A tyrosine in a short loop stands out among the helices and strands that form this site on the target, a DUF4864 domain-containing protein from Aliiroseovarius. The binder is a 121-residue nanobody. All structures and binding outcomes here are computed, and none is measured.

Target sequence: MRFPTSLLLAMALMLSPAYAQEQSIEDVISSQIDAFGAQDADKAFSYASPTIQSLFGTPEAFGMMVQNGYPMVQNPAELEYVDQITNGSYTLQRLRIQDQSGQDHWFAYEMIVIDGDWRINGVYRIGPIGLSA

Starting nanobody: QVQLVETGGGSVQAGDSLTLSCAASERIPNLIVLGWYRQVPGKEREPVAALNTDTDKTNYADSVEGRFTISRDNAKNTMYLRMSSLKPEDTAVYYCAALPEGLRIRWPLYWGQGTQVTVSS

Numbering is sequential along each chain and follows no antibody scheme. Every swap is made in the binder, on the best design so far, called the incumbent.

## Variant 1: Pro100Ala and Ile105Phe

Both swaps lie in CDR3. The starting design cannot be placed reliably on the target, so the old contacts are unknown. All told, this variant is predicted to bind more strongly, and it becomes the incumbent. Phe105 rests against target Tyr90 and Glu110, and its backbone hydrogen-bonds to target Tyr124, while Ala100 makes no lasting contact. Either the aromatic ring or a loop freed of proline could help.

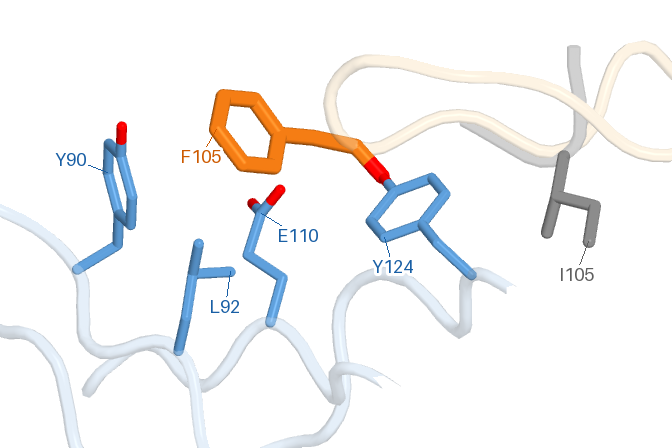
Ile105Phe near target Tyr90, Leu92, Glu110 and Tyr124, with the binders superposed, the old side chain gray, the new one orange and target residues blue. Each close-up shows one of several predicted models, with close polar atoms joined by dashes; a bond that most other predictions lack is treated as absent in the text.

## Variant 2: Ala50Tyr and Trp107Val

Ala50 in CDR2 meets target Met64 and Asn68. Trp107 in CDR3 lies against target Phe56, Tyr70 and Val123 and hydrogen-bonds to Tyr70. The modelled interface is far worse than that of the incumbent, which stays. No reliable pose emerges. Tyrosine may crowd the target helix, and valine can replace neither the indole's surface nor its hydrogen bond.

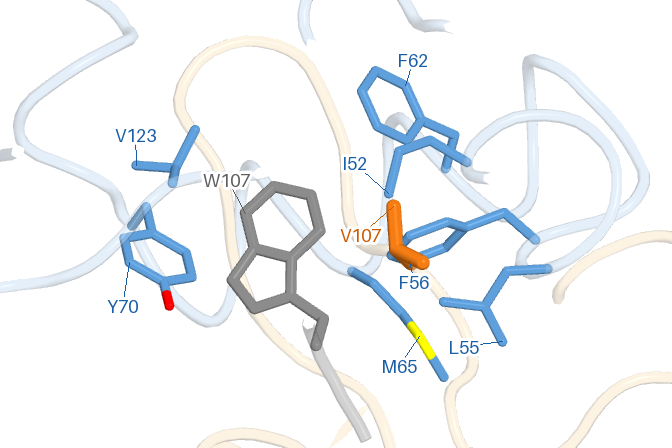
Trp107Val in superposition, with target Ile52, Leu55, Phe56, Tyr70 and Val123.

## Variant 3: Asn52Asp and Leu103His

Asn52 in CDR2 hydrogen-bonds with target Asn68, using the backbones of both residues, and Leu103 in CDR3 grazes target Tyr124. For this variant, predicted binding strength shrinks sharply. Its placement is uncertain. Aspartate lacks the amide donor of asparagine, which may break the pairing with Asn68, though the histidine could also contribute.

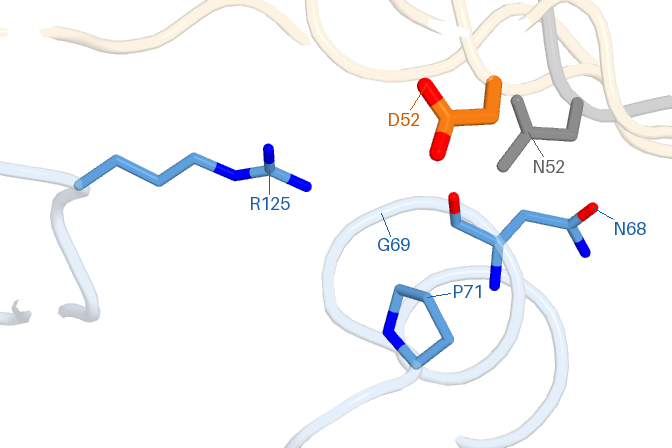
Asn52Asp beside target Asn68, Gly69, Pro71 and Arg125.

## Variant 4: Arg104Gly and Pro108Tyr

In CDR3, Arg104 brushes target Tyr124 and Pro108 has no persistent partner. Binding is assessed here as likely stronger than the incumbent's, and both swaps carry forward. Neither new residue holds a contact. Binder Glu101 gives up target Arg125, salt bridge included, and hydrogen-bonds to target Tyr70, while binder Val33 reaches target Met65. The benefit seems indirect, perhaps from a reshaped loop.

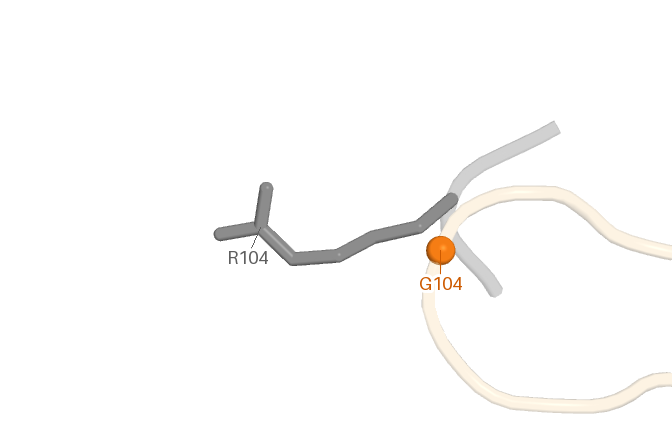
Arg104Gly, with no target residue near enough to draw.

## Variant 5: Phe105Ile and Trp107Phe

Phe105 contacts target Tyr124. Trp107 sits among target Ile52, Phe56, Tyr70 and Val123, hydrogen-bonding to Tyr70 and the Val123 backbone. Predicted binding with these swaps worsens greatly. Ile105 keeps Tyr124 and adds target Leu92, but Phe107 only skims its neighbours and forms no hydrogen bond. The lost indole is therefore the likelier cause.

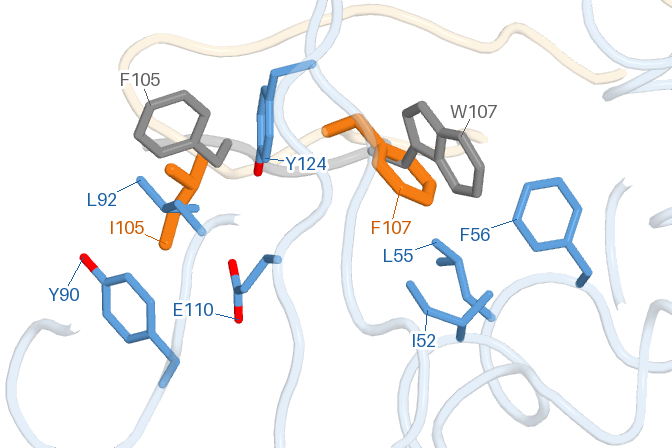
Trp107Phe and Phe105Ile with target Ile52, Leu55, Phe56, Leu92 and Tyr124.

## Variant 6: Thr58Ser and Phe105Val

Thr58 in CDR2 lightly touches target Asn68, while Phe105 leans on target Tyr124 and bonds to it through the binder backbone. All told, the variant is expected to bind more weakly. Ser58 has no steady partner, Val105 merely grazes Tyr124, and binder Trp107 loses its bond to target Val123. Binder Glu44 also nears the like-charged target Glu60. A smaller residue at 105 may loosen the hold on the target strand.

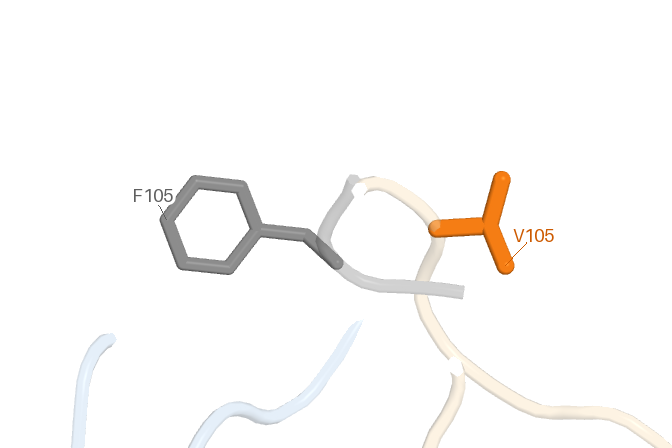
Phe105Val in superposition, with no target residue in drawing range.

## Variant 7: Asn52Leu, Asn59His and Gly104Thr

Both CDR2 asparagines hydrogen-bond to target Asn68, whereas Gly104 has no stable contact. The computed interface is far poorer than the incumbent's, and no dependable pose is found. Leucine's side chain cannot hydrogen-bond and histidine has a different geometry, so the polar network around Asn68 plausibly suffers.

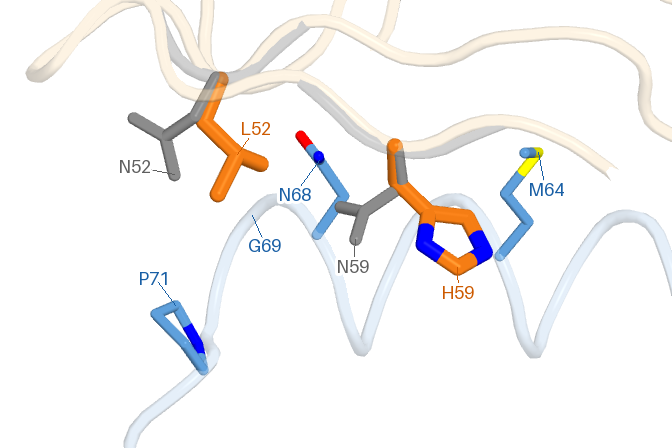
Asn52Leu and Asn59His in superposition, with target Met64, Asn68, Gly69 and Pro71.

## Variant 8: Ile32Leu and Val33Lys

In CDR1, Ile32 covers target Gly69 and Tyr70, and Val33 meets target Met65 and Asn68. For this variant, modelled binding strength falls steeply. The nanobody has no settled position. A long, charged lysine against the methionine is the more obvious suspect, although the swaps are not separated.

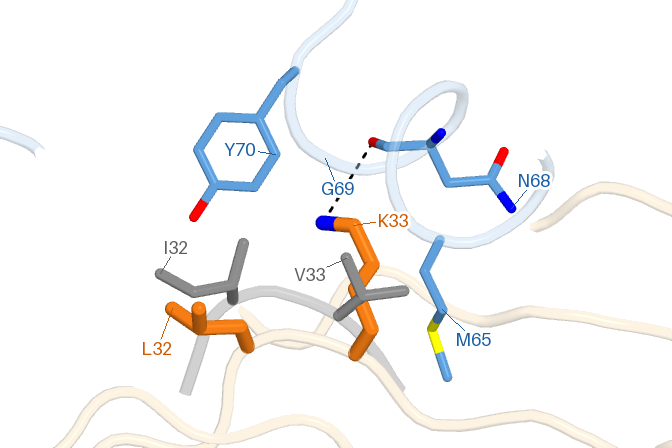
Val33Lys and Ile32Leu with target Met65, Asn68, Gly69 and Tyr70.

## Variant 9: Leu99Val and Gly104Arg

Leu99 in CDR3 spans target Phe56 and Met65, and Gly104 has no regular partner. Predicted binding here is weaker than the incumbent's. Val99 retains only Met65, Arg104 holds no contact, and binder Ile32, Val33 and Tyr37 each lose some packing. The salt bridge from binder Glu101 to target Arg125 returns without compensating. Valine is probably too short to reach Phe56.

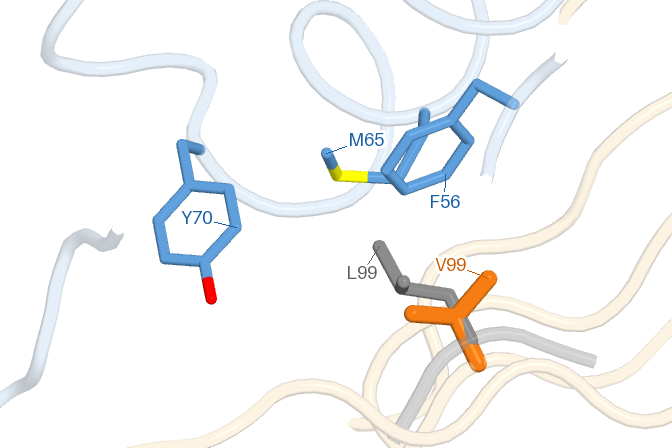
Leu99Val with target Phe56, Met65 and Tyr70.

## Variant 10: Lys57Ala and Ala97Ile

Lys57 in CDR2 just reaches target Asn68, as Ala97 in CDR3 does target Met65. Computed binding with these swaps improves, giving a new incumbent. Ile97 presses against Met65, and the Ala57 backbone hydrogen-bonds to Asn68. These gains apparently outweigh lost contacts of binder Tyr37, Leu99 and Leu109. Isoleucine's nonpolar bulk may suit the space beside the methionine.

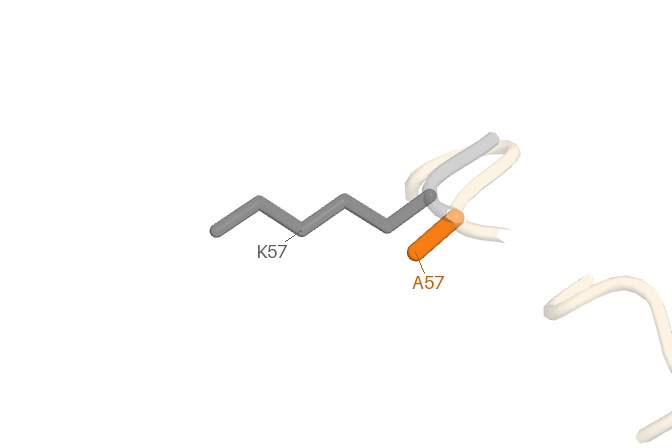
Lys57Ala, with no target residue close enough to show.

## Variant 11: Ala57His, Leu99Phe and Gly104Pro

The Ala57 backbone bonds to target Asn68, Leu99 rests on target Phe56, and Gly104 now grazes target Glu110. All told, the variant is predicted to bind more strongly, and all three swaps are kept. Phe99 bridges target Phe56, Met65 and Tyr70, His57 preserves the backbone bond, and Pro104 has no lasting contact. The ring's wider reach is a plausible reason, though proline may also stiffen the loop.

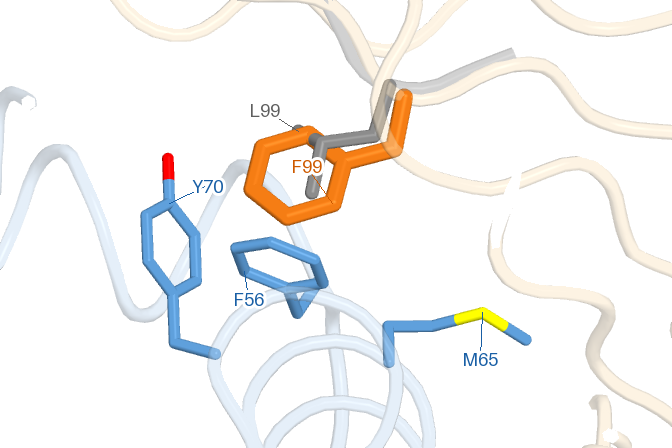
Leu99Phe with target Phe56, Met65 and Tyr70.

## Variant 12: Ala50Glu and Asn52Asp

Ala50 nestles against target Met64, Met65 and Asn68, and Asn52 pairs with Asn68. The predicted interface is far worse than the incumbent's. No trustworthy pose results. Glutamate would put bulk and charge beside the methionines, while aspartate again removes a hydrogen-bond donor.

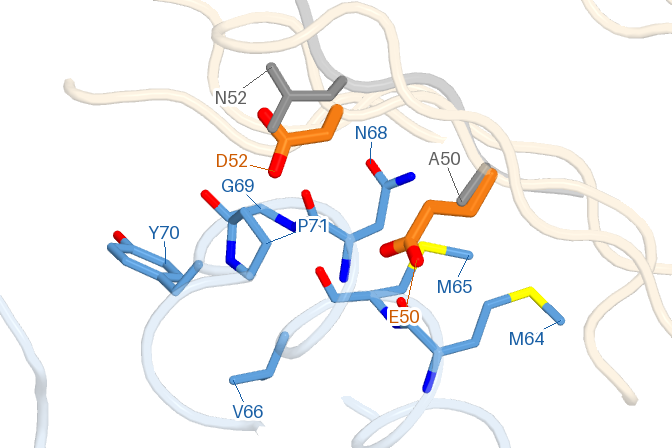
Ala50Glu and Asn52Asp in superposition, with target Met64, Met65, Asn68 and Gly69.

## Variant 13: Thr58Ile and Trp107Lys

Thr58 skims target Asn68. Trp107 contacts target Ile52, Phe56, Val66, Tyr70, Val123 and Tyr124, with its hydrogen bonds intact. For this variant, expected binding strength shrinks greatly. Ile58 remains marginal. Lys107 bonds to target Tyr124 and the Asn121 backbone but packs only against Ile52, and binder Arg106 loses its bond to Tyr124. New polar contacts seem a poor substitute for a broad ring.

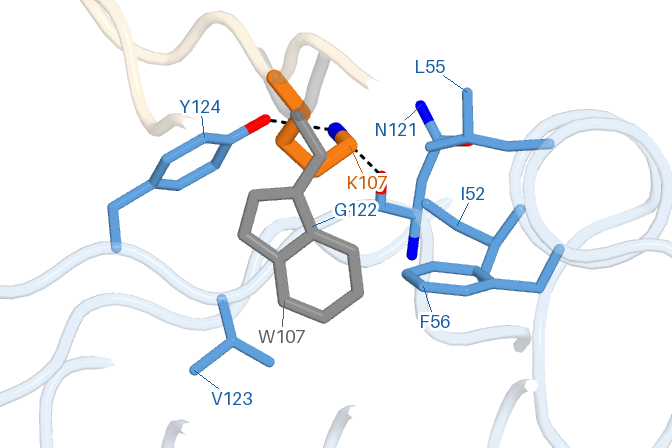
Trp107Lys with target Ile52, Phe56, Asn121, Val123 and Tyr124.

## Variant 14: Asn52Gln and Leu109His

Asn52 bonds with target Asn68, and Leu109 in CDR3 lies on target Leu55 and Phe56. Binding is modelled here as far weaker than the incumbent's, with no clear pose. Glutamine's extra methylene may misplace the amide, and histidine is rather polar for the patch that leucine covers.

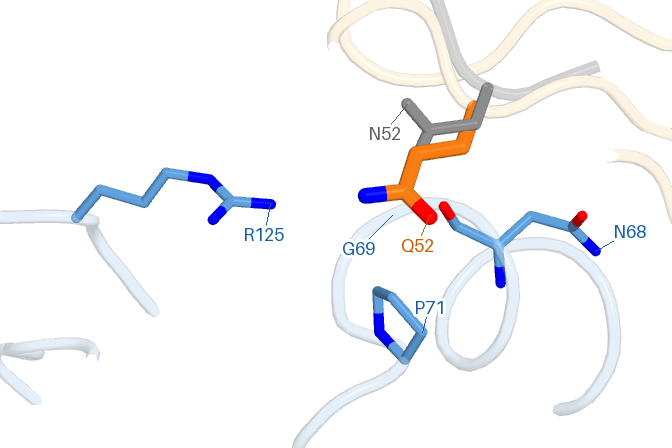
Asn52Gln beside target Asn68, Gly69, Pro71 and Arg125.

## Variant 15: Phe99Met and Trp107Ile

Phe99 and Trp107 both touch target Phe56 and Tyr70, among other partners. Predicted binding with these swaps worsens severely. Met99 keeps target Phe56 and Met65 but loses Tyr70, and Ile107 only brushes target Leu55, Tyr70 and Val123. Hydrophobicity alone appears insufficient without the size and shape of the rings.

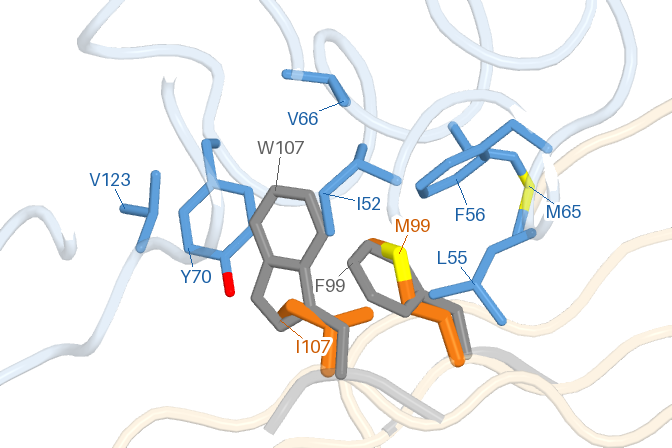
Trp107Ile and Phe99Met with target Leu55, Phe56, Met65, Tyr70 and Val123.

## Variant 16: Ala50Met and Ala-to-Ile position 97 as Ile97Tyr

Ala50 and Ile97 both contact target Met65, and Ala50 also meets target Met64 and Asn68. All told, the variant is computed to bind far more weakly. Tyr97 keeps Met65, which binder Leu109 and Trp111 now reach too, but Met50 loses it. Binder framework residues Tyr37 and Pro47 lose packing against target Ala61, and Pro47 against Glu60. The added bulk may lever the framework off the helix.

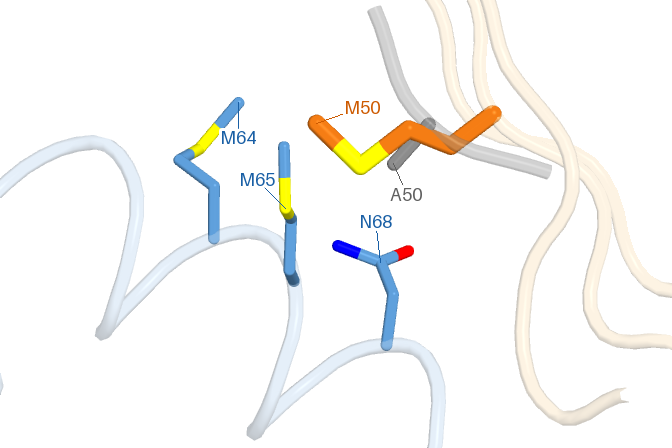
Ala50Met with target Met64, Met65 and Asn68.

## Variant 17: Phe105Leu and Leu109Ala

Phe105 lies against target Leu92 and Tyr124, and Leu109 against target Leu55 and Phe56. The modelled interface is much poorer than the incumbent's. Leu105 retains only Tyr124 and Ala109 only Leu55. Binder Trp107 loses target Val66 and Tyr124, while binder Glu101 regains its salt bridge. Trimming both flanking residues may leave the tryptophan less well seated.

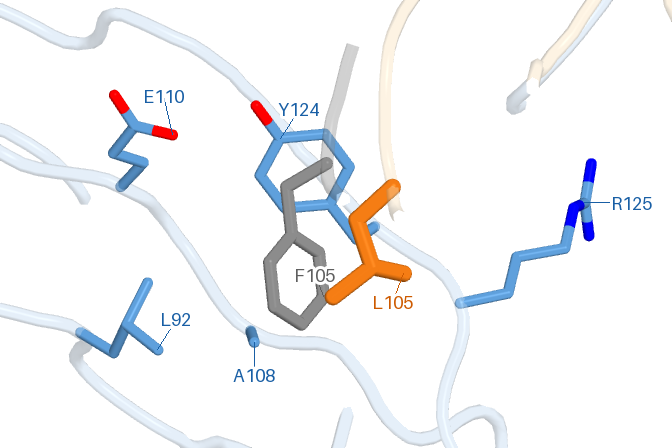
Phe105Leu with target Leu92, Ala108, Glu110, Tyr124 and Arg125.

## Variant 18: Phe105Ser and Leu109Asn

Phe105 again starts on target Leu92 and Tyr124, and Leu109 on target Leu55 and Phe56. For this variant, predicted binding strength shrinks. Ser105 makes no steady contact, and binder Arg106 and Trp107 let go of Tyr124. Lost nonpolar packing is the likely cost. Asn109 hydrogen-bonds to the Leu55 backbone, but the contacts do not clearly explain why the loss is milder than in variant 17.

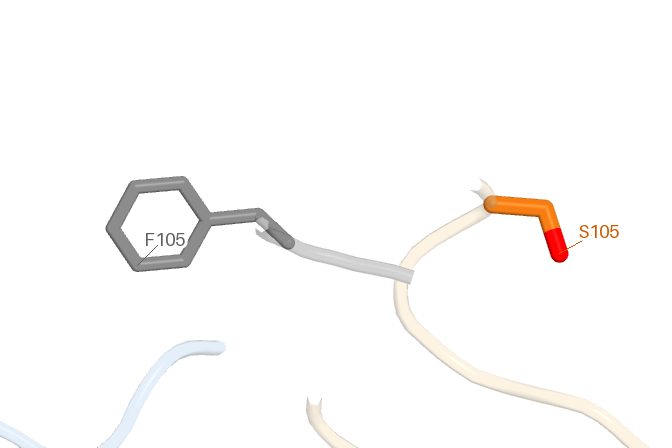
Phe105Ser in superposition, with no target residue near enough to draw.

## The final design

Variant 11 is the best overall and is predicted to bind far better than the start. It carries Lys57His, Ala97Ile, Leu99Phe, Pro100Ala, Arg104Pro, Ile105Phe and Pro108Tyr.

Final nanobody: QVQLVETGGGSVQAGDSLTLSCAASERIPNLIVLGWYRQVPGKEREPVAALNTDTDHTNYADSVEGRFTISRDNAKNTMYLRMSSLKPEDTAVYYCIAFAEGLPFRWYLYWGQGTQVTVSS

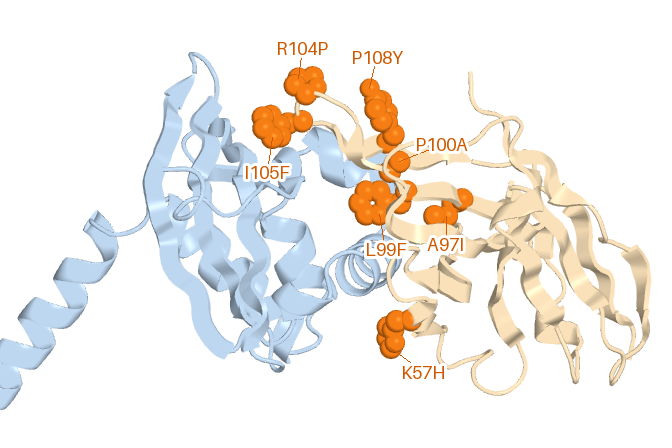
The final complex, with the target pale blue, the binder pale orange and side chains that differ from the start as orange spheres.

## What the target favors

Because swaps always come in groups, preferences at single positions are inferences. The predictions favor an aromatic CDR3 core, with binder Trp107 and Phe99 against target Phe56 and Tyr70 and the indole also supplying hydrogen bonds. Around it they favor substantial nonpolar side chains: binder Phe105 on target Leu92 and Tyr124, Leu109 on target Leu55 and Phe56, and Ile97 on target Met65. Near target Asn68, they favor binder asparagines at 52 and 59, a small alanine at 50, and aliphatic residues at 32 and 33. Binder positions 100, 104 and 108 probably act through loop shape, if at all.

The predictions disfavor replacing binder Trp107 or Asn52, even with close relatives, shrinking positions 99, 105 or 109, and adding bulk or charge at 33 or 50. A salt bridge to target Arg125 does not appear to repay the loss of nonpolar packing.